# Mutating a minibinder against HypA

The target is the hydrogenase maturation factor HypA from Synechococcus sp.

Target sequence: MHELSLATALVETALWQAVQAEAQQIVSLKLRLGTWAGVDAEALRFAFSLVQQDTIAASAQLVIESVPAQFRCQTCGQQTPPPLLAACSHCGSDRWQLQQGRELQLQSMEVV

Starting binder: QNNSNERRRVEPLSSDADGPGTMRELQKGRSPEAIAAWERLKRRPGGSDAAEEAVREVKRLFQ

Co-folded model of the target and the binder:
Amino acid sequence: MHELSLATALVETALWQAVQAEAQQIVSLKLRLGTWAGVDAEALRFAFSLVQQDTIAASAQLVIESVPAQFRCQTCGQQTPPPLLAACSHCGSDRWQLQQGRELQLQSMEVV
Amino acid sequence: QNNSNERRRVEPLSSDADGPGTMRELQKGRSPEAIAAWERLKRRPGGSDAAEEAVREVKRLFQ
Repeated sequence: MHELSLATALVETALWQAVQAEAQQIVSLKLRLGTWAGVDAEALRFAFSLVQQDTIAASAQLVIESVPAQFRCQTCGQQTPPPLLAACSHCGSDRWQLQQGRELQLQSMEVV
Repeated sequence: QNNSNERRRVEPLSSDADGPGTMRELQKGRSPEAIAAWERLKRRPGGSDAAEEAVREVKRLFQ
């Protein structure tokens, strides 16, 4: 259900962008998907394959770009990959803020 | 002036915050006629005269 709703919104966004570009067919969509977005990429791809049918995006290729999670220590500001350890290596704090990795964005599309 | 069959790239202008959710905001305050035209567009296979007509109709009504 989650991925089906997302695929529906993605197609609707793409259709609107096609209208603005006065295009009548969508060839490809490039989606930025964060690794911490809570979205299964394969489930999303399957849902997209259903939702795209009978639309101007029916033949569109869905290209998914993965965006890795990145954290910032709330005490000293150090940026790190996902926190595999409980504490910041610079200051010892365990208070982290997610800087990226929850994206679900239509980056671009190709149309005709 | 332009080739109507040319493949071209489009970049969305302001869809960063929650990605695919932007469409709900674009429909706010639109007439029932515009919304109906949008619903008809969503059922048009690409590359047909009907799809081209549907795209023009939505663009006109959402302006």

Every structure and outcome described here is a computational prediction, and none has been tested in the lab.

1. The first mutation, M23Q, leaves predicted affinity about the same. M23, in the binder's first helix, rests against the target's E12. Glutamine is similar in length but polar, and it touches the target's T13 and W16 as well, while binder R24 gains a salt bridge to E12. The extra contacts bring no clear benefit, so the starting design remains the template, the best design so far, on which each new step is built.

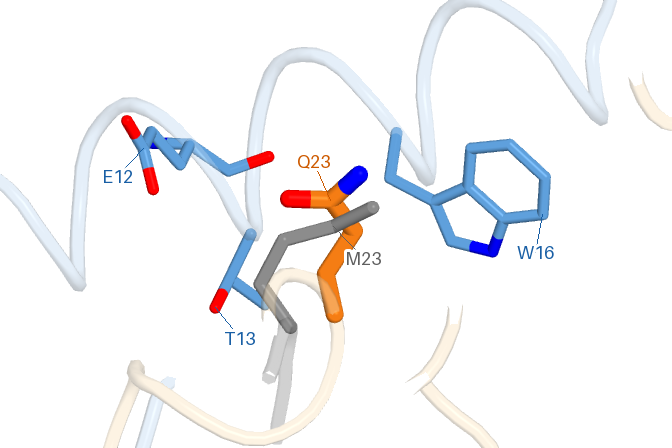
M23Q beside target E12, T13 and W16, with the old side chain in gray, the new one in orange and the target's residues in blue. Only one of the repeated predictions is pictured each time, with dashes for its possible hydrogen bonds; a bond that most other predictions lack is treated as absent in the text.

2. With F62V, predicted affinity falls. F62 sits in the binder's third helix and lies against the target's W16. Valine is much smaller and has no ring to offer the tryptophan, which may account for the loss. The mutant cannot be placed reliably on the target, however, so its contacts are unknown. The template keeps F62.

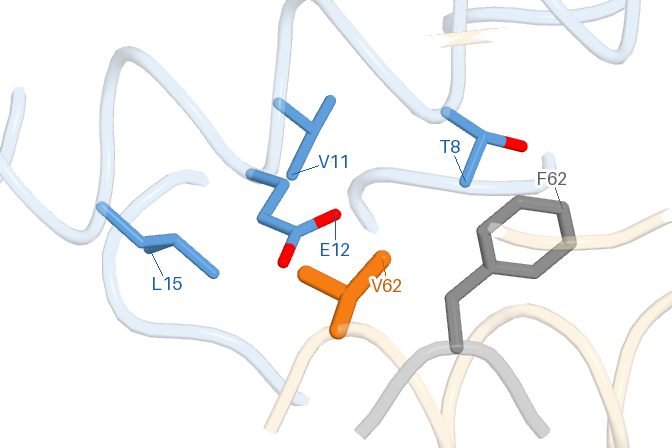
F62V, with the old binder overlaid on the new pose and target T8, V11, E12 and L15 drawn.

3. T22L makes little difference to predicted affinity. In the binder's first helix, T22 has no consistent partner, whereas the larger, nonpolar leucine reaches the target's T13. Elsewhere, binder N5 and P12 add contacts, but binder K42 loses its salt bridge to target E12. These changes may offset one another, and the mutation is not kept.

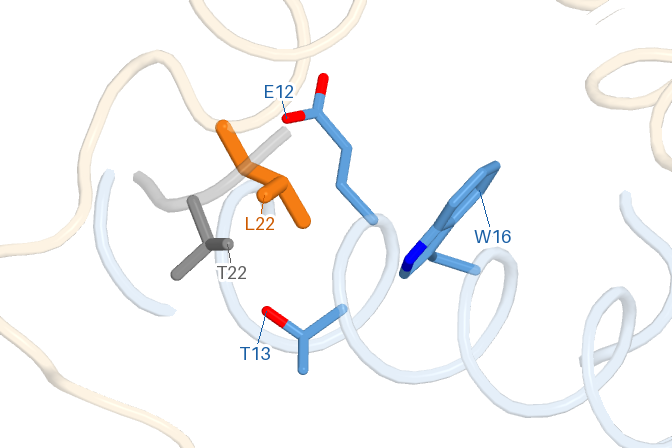
T22L near target E12, T13 and W16, with the old binder superimposed on the new pose.

4. Predicted affinity holds steady with M23Y. Methionine's packing against target E12 gives way to a backbone hydrogen bond with the same residue, and binder K42 slips off target L15. Since methionine, glutamine and tyrosine all fare alike, position 23 seems tolerant of quite different side chains. The template is unchanged.

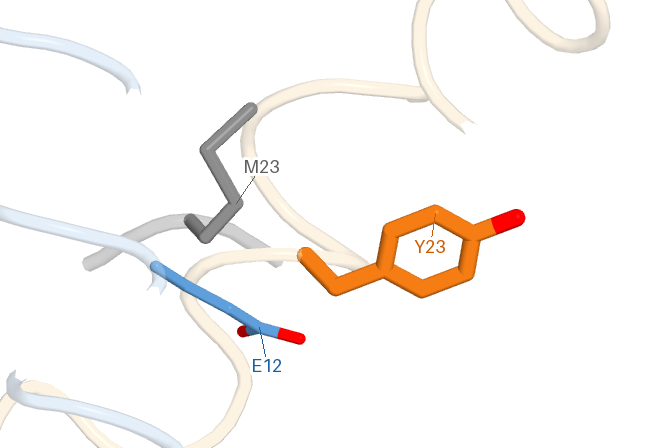
M23Y and target E12, with the old binder overlaid on the new pose.

5. S48R lowers predicted affinity. S48 lies in the loop before the binder's third helix and only grazes the target's Q24. A long, charged arginine might be hard to fit where a small serine sat, but the modelled complex is too uncertain to show a cause. Serine stays.

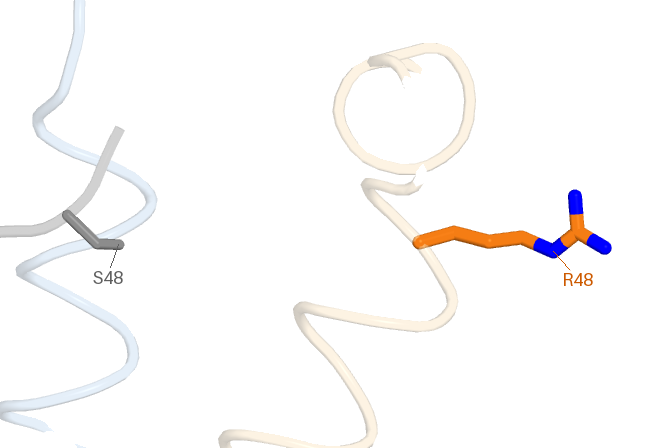
S48R, with the old binder superimposed on the new pose and no target residue near enough to draw.

6. With L26R, predicted affinity rises sharply. This position in the binder's first helix lies against the target's W16 both before and after the mutation, so the contacts alone do not explain the gain. One possibility is that arginine suits tryptophan better, since its flat, positively charged tip can form a cation–π interaction with an aromatic ring. The L26R design becomes the template.

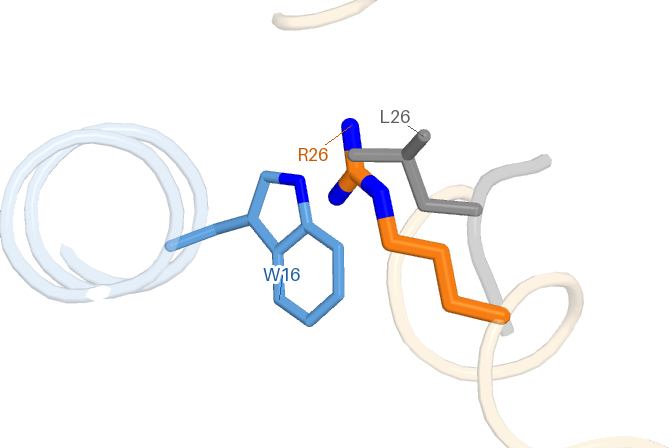
L26R next to the target's W16.

7. A17R and E52R are made together, and predicted affinity rises. In a binder loop, A17 only brushes target A9 and T13, while R17 makes a backbone hydrogen bond to target Q105. In the third helix, R52 keeps the contact that E52 had with target Q24 and adds a hydrogen bond to the backbone of target E22. A positive charge plausibly suits the surroundings of that glutamate better than a negative one. Binder G47 also gains a backbone pairing with Q24. Neither mutation is tested alone, so the credit cannot be divided, and both enter the template.

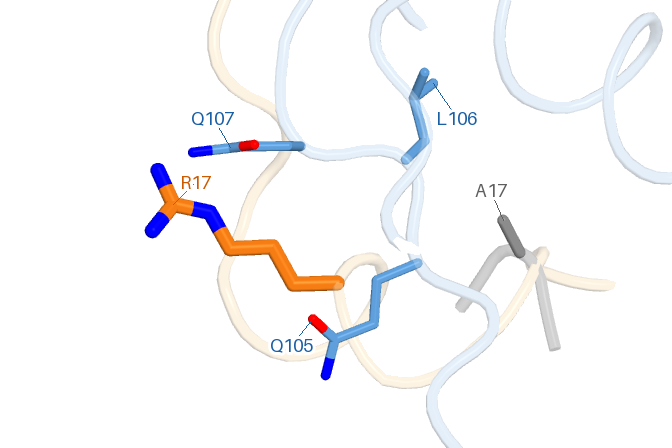
A17R with target Q105, L106 and Q107, the old binder overlaid on the new pose.

8. R8Y leaves predicted affinity essentially level. From the binder's first strand, R8 hydrogen bonds to the backbones of target A21 and V111 and leans on V111. Tyrosine preserves all of this and also packs against A21, although neighboring R7 loses its salt bridge to target E110. Strand pairing runs through the backbone, which may be why so different a side chain is tolerated. The template retains R8.

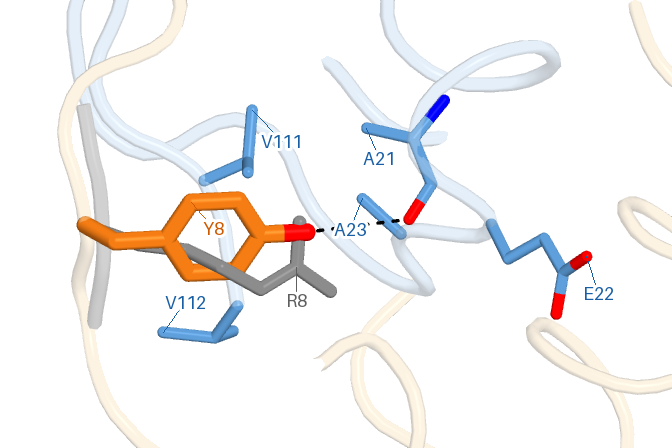
R8Y among target A21, E22, A23, V111 and V112.

9. Predicted affinity falls with V10A. In the same binder strand, valine and alanine both pair with the backbone of target M109 and touch target M109 and V111. The partners are the same, but alanine offers less nonpolar surface and probably fills the space less well. Nearby, binder P12 loses its contacts with target Q17 and L106, while binder L13 and D18 find new ones, suggesting that this stretch shifts. V10 is retained.

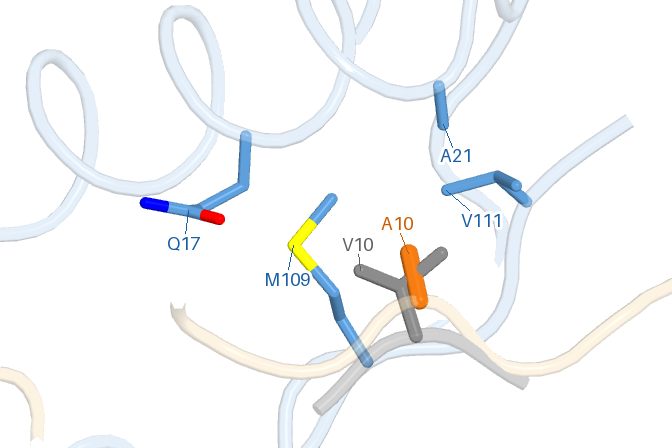
V10A with target Q17, A21, M109 and V111.

10. K59Q brings a steep fall in predicted affinity. In the binder's third helix, K59 lies along target V19, Q20 and E22, hydrogen bonds to the backbone of Q20 and forms a salt bridge with E22. Glutamine still touches V19 and E22 and bonds to the backbone of V19, but it has no charge to pair with the glutamate. The missing salt bridge is a likely cause, though contacts also disappear elsewhere, including binder V10's packing against target M109. Lysine stays in the template.

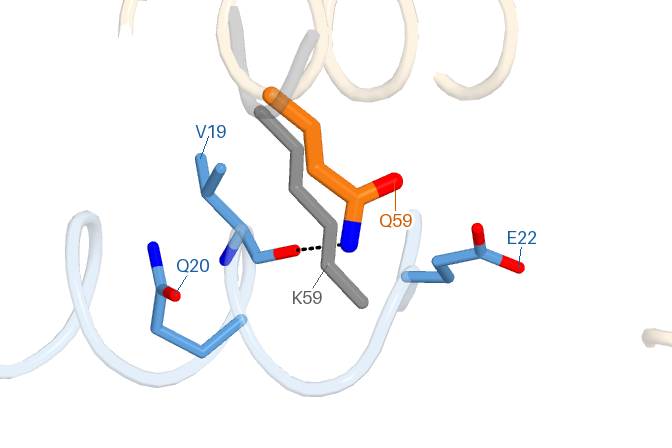
K59Q facing target V19, Q20 and E22.

11. With R7K, predicted affinity falls. R7, just ahead of the binder's first strand, rests on target V27 and E110 and forms a salt bridge with E110. Lysine touches both residues but does not make the bridge, despite carrying the same charge. Arginine's longer reach and broader tip may fit this spot better, and the mutation is dropped.

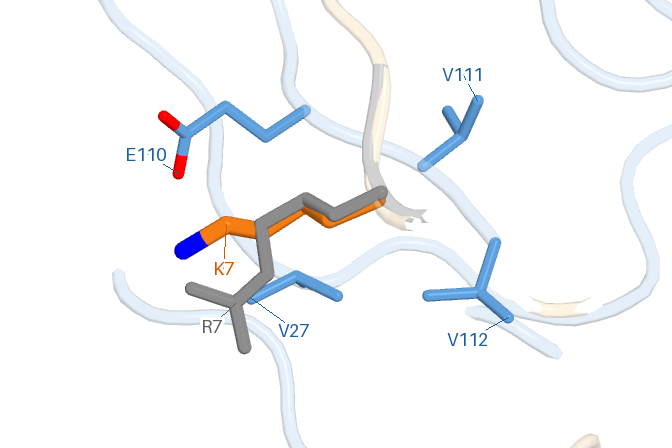
R7K beside target V27, E110, V111 and V112.

12. R7Y probably lowers predicted affinity, though this outcome is less certain. Tyrosine stays against target V27 and reaches target V112, but gives up both the packing and the salt bridge with E110. Both replacements thus point toward arginine, which the template keeps. The bridge may not be the whole reason, because it also vanishes in step 8 at no evident cost.

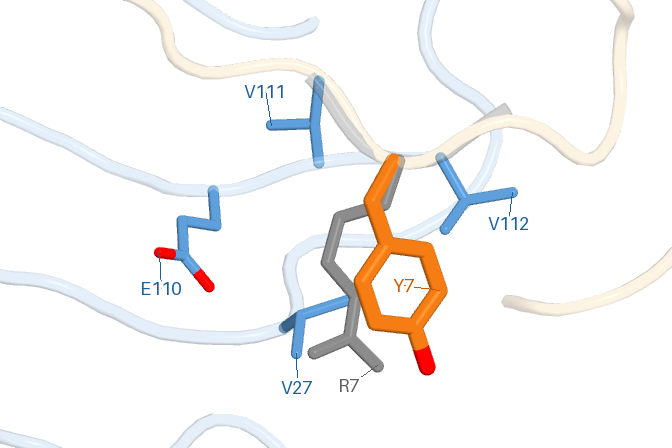
R7Y beside target V27, E110, V111 and V112.

13. Predicted affinity rises with D16I. In the loop before the binder's first helix, D16 hydrogen bonds to target Q17. Isoleucine instead settles against target L10, T13 and L104 and pairs its backbone with that of L104. Binder L13 also gains a backbone pairing with target L106 and a contact with Q107. A branched, nonpolar side chain appears to suit this leucine-lined patch between helix and strand better than a charged one, and it may help align the binder along the target's strand. D16I joins the template.

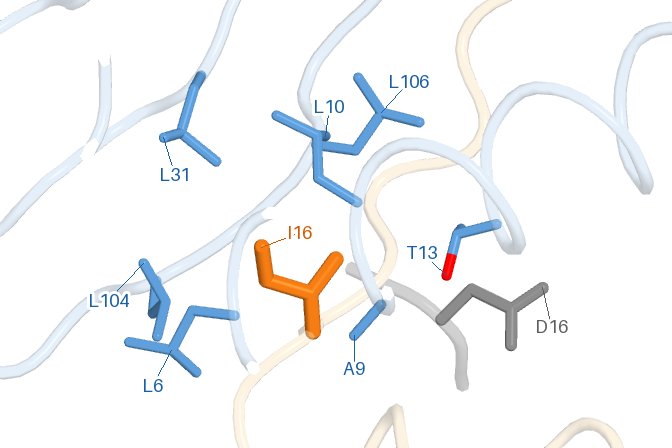
D16I among target residues including L10, T13, L104 and L106, with the old binder overlaid on the new pose.

14. R44T has no clear effect on predicted affinity. In the loop after the binder's second helix, R44 makes backbone-to-backbone hydrogen bonds with target D54 and I56, and threonine makes the same ones. These bonds use no side-chain atoms, which likely explains the tolerance. The template stays as it is.

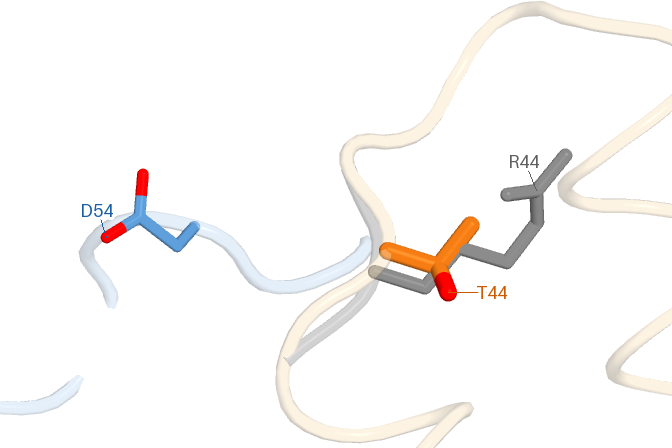
R44T next to the target's D54.

15. With S14E, predicted affinity is about unchanged. S14, in the binder's second strand, pairs with the backbone of target L106. Glutamate keeps that pairing, touches target T13 and hydrogen bonds to target Q17. The new bond may only repay the cost of drawing a charged group out of water. The mutation is not carried forward.

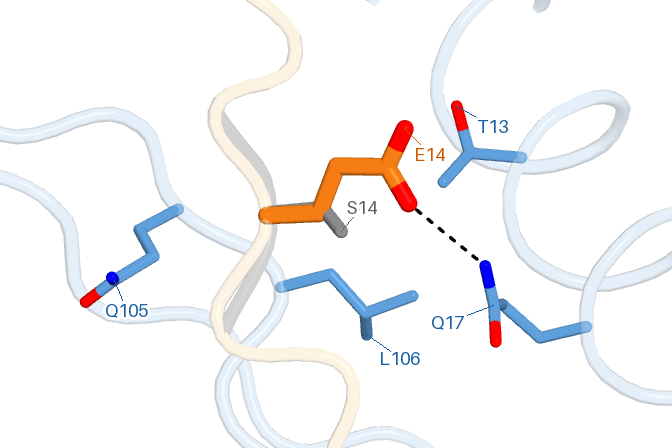
S14E with target T13, Q17, Q105 and L106.

16. P20V and G46L are made together, and predicted affinity falls. P20, in the binder's first helix, packs against target A9, whereas valine only skims S5, L6 and A9. In the loop after the second helix, G46 lightly touches target Q24, T55 and I56, and leucine finds no lasting partner. Binder R44 also loses its backbone bond to I56. Proline and glycine both have unusual backbone preferences, so either mutation could disturb the local shape, but this step cannot separate them. Neither is kept.

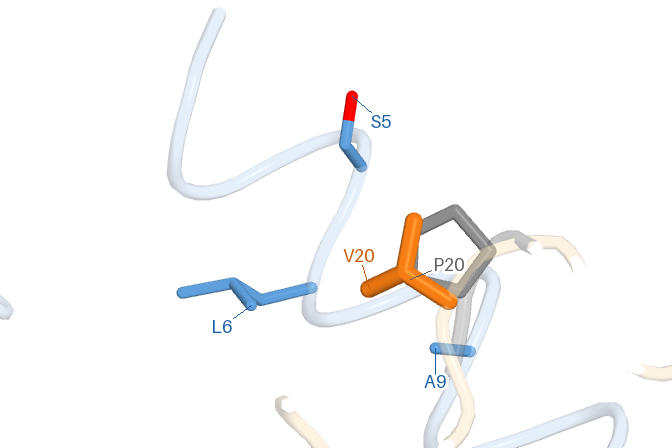
P20V near target S5, L6 and A9.

17. Combining R17M with D49N lowers predicted affinity. In the current template, binder R17 lies against target L104 and hydrogen bonds to the backbone of target A37. Methionine keeps L104 and adds target L6, but loses the hydrogen bond. In the binder's third helix, D49 and N49 both merely graze target Q24. The contacts change more at position 17, yet either mutation could be responsible, and both are set aside.

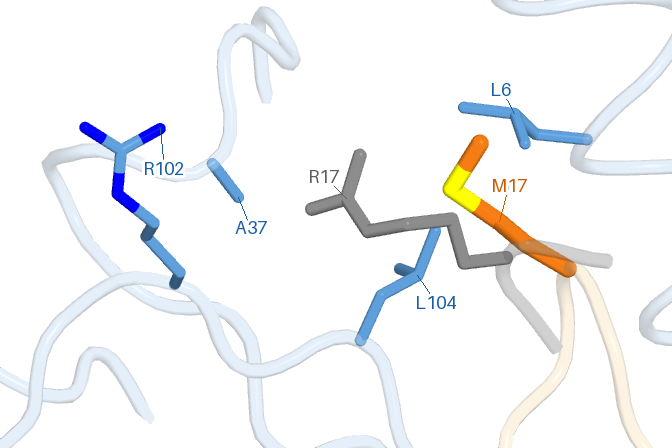
R17M with target L6, A37, R102 and L104.

The best design overall is the template from step 13, carrying D16I, A17R, L26R and E52R. Its predicted affinity is far above that of the starting binder, and its interface is modelled with confidence.

Final binder: QNNSNERRRVEPLSSIRDGPGTMRERQKGRSPEAIAAWERLKRRPGGSDAAREAVREVKRLFQ

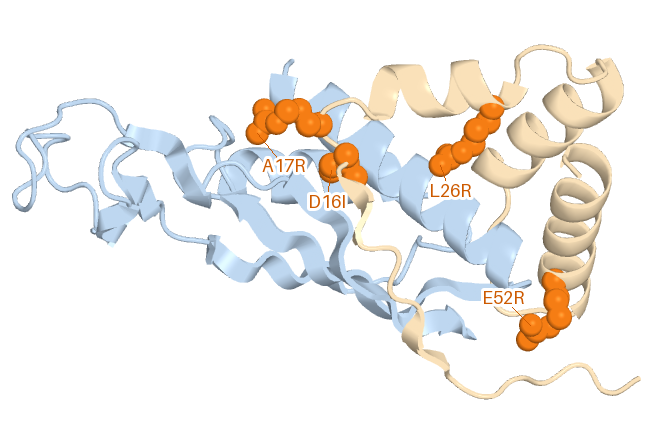
The final complex, with the target in pale blue, the binder in pale orange and the side chains that differ from the start as orange spheres.

So what does HypA want from a binder? Along the target's strand from L104 to V111, the predictions favor backbone pairing, supplied by binder positions 8, 10, 13, 14 and 16, supported by nonpolar side chains. Valine does better than alanine at 10, and isoleucine does better than aspartate at 16, where it meets target L10 and L104. Arginine is the preferred residue at binder position 7, opposite target E110.

Around the target's W16, the predictions favor arginine at binder position 26 and phenylalanine at 62. Near target E22 they favor positive charge, most clearly the lysine at binder position 59. Arginines at binder positions 17 and 52 are favored as a pair.

The predictions argue against shrinking binder V10 or F62, neutralizing K59, putting arginine at 48, or making either double mutation, P20V with G46L or R17M with D49N. Binder positions 8, 14, 22, 23 and 44 accept the replacements tried without improving, so an added contact alone is no assurance that predicted affinity will rise.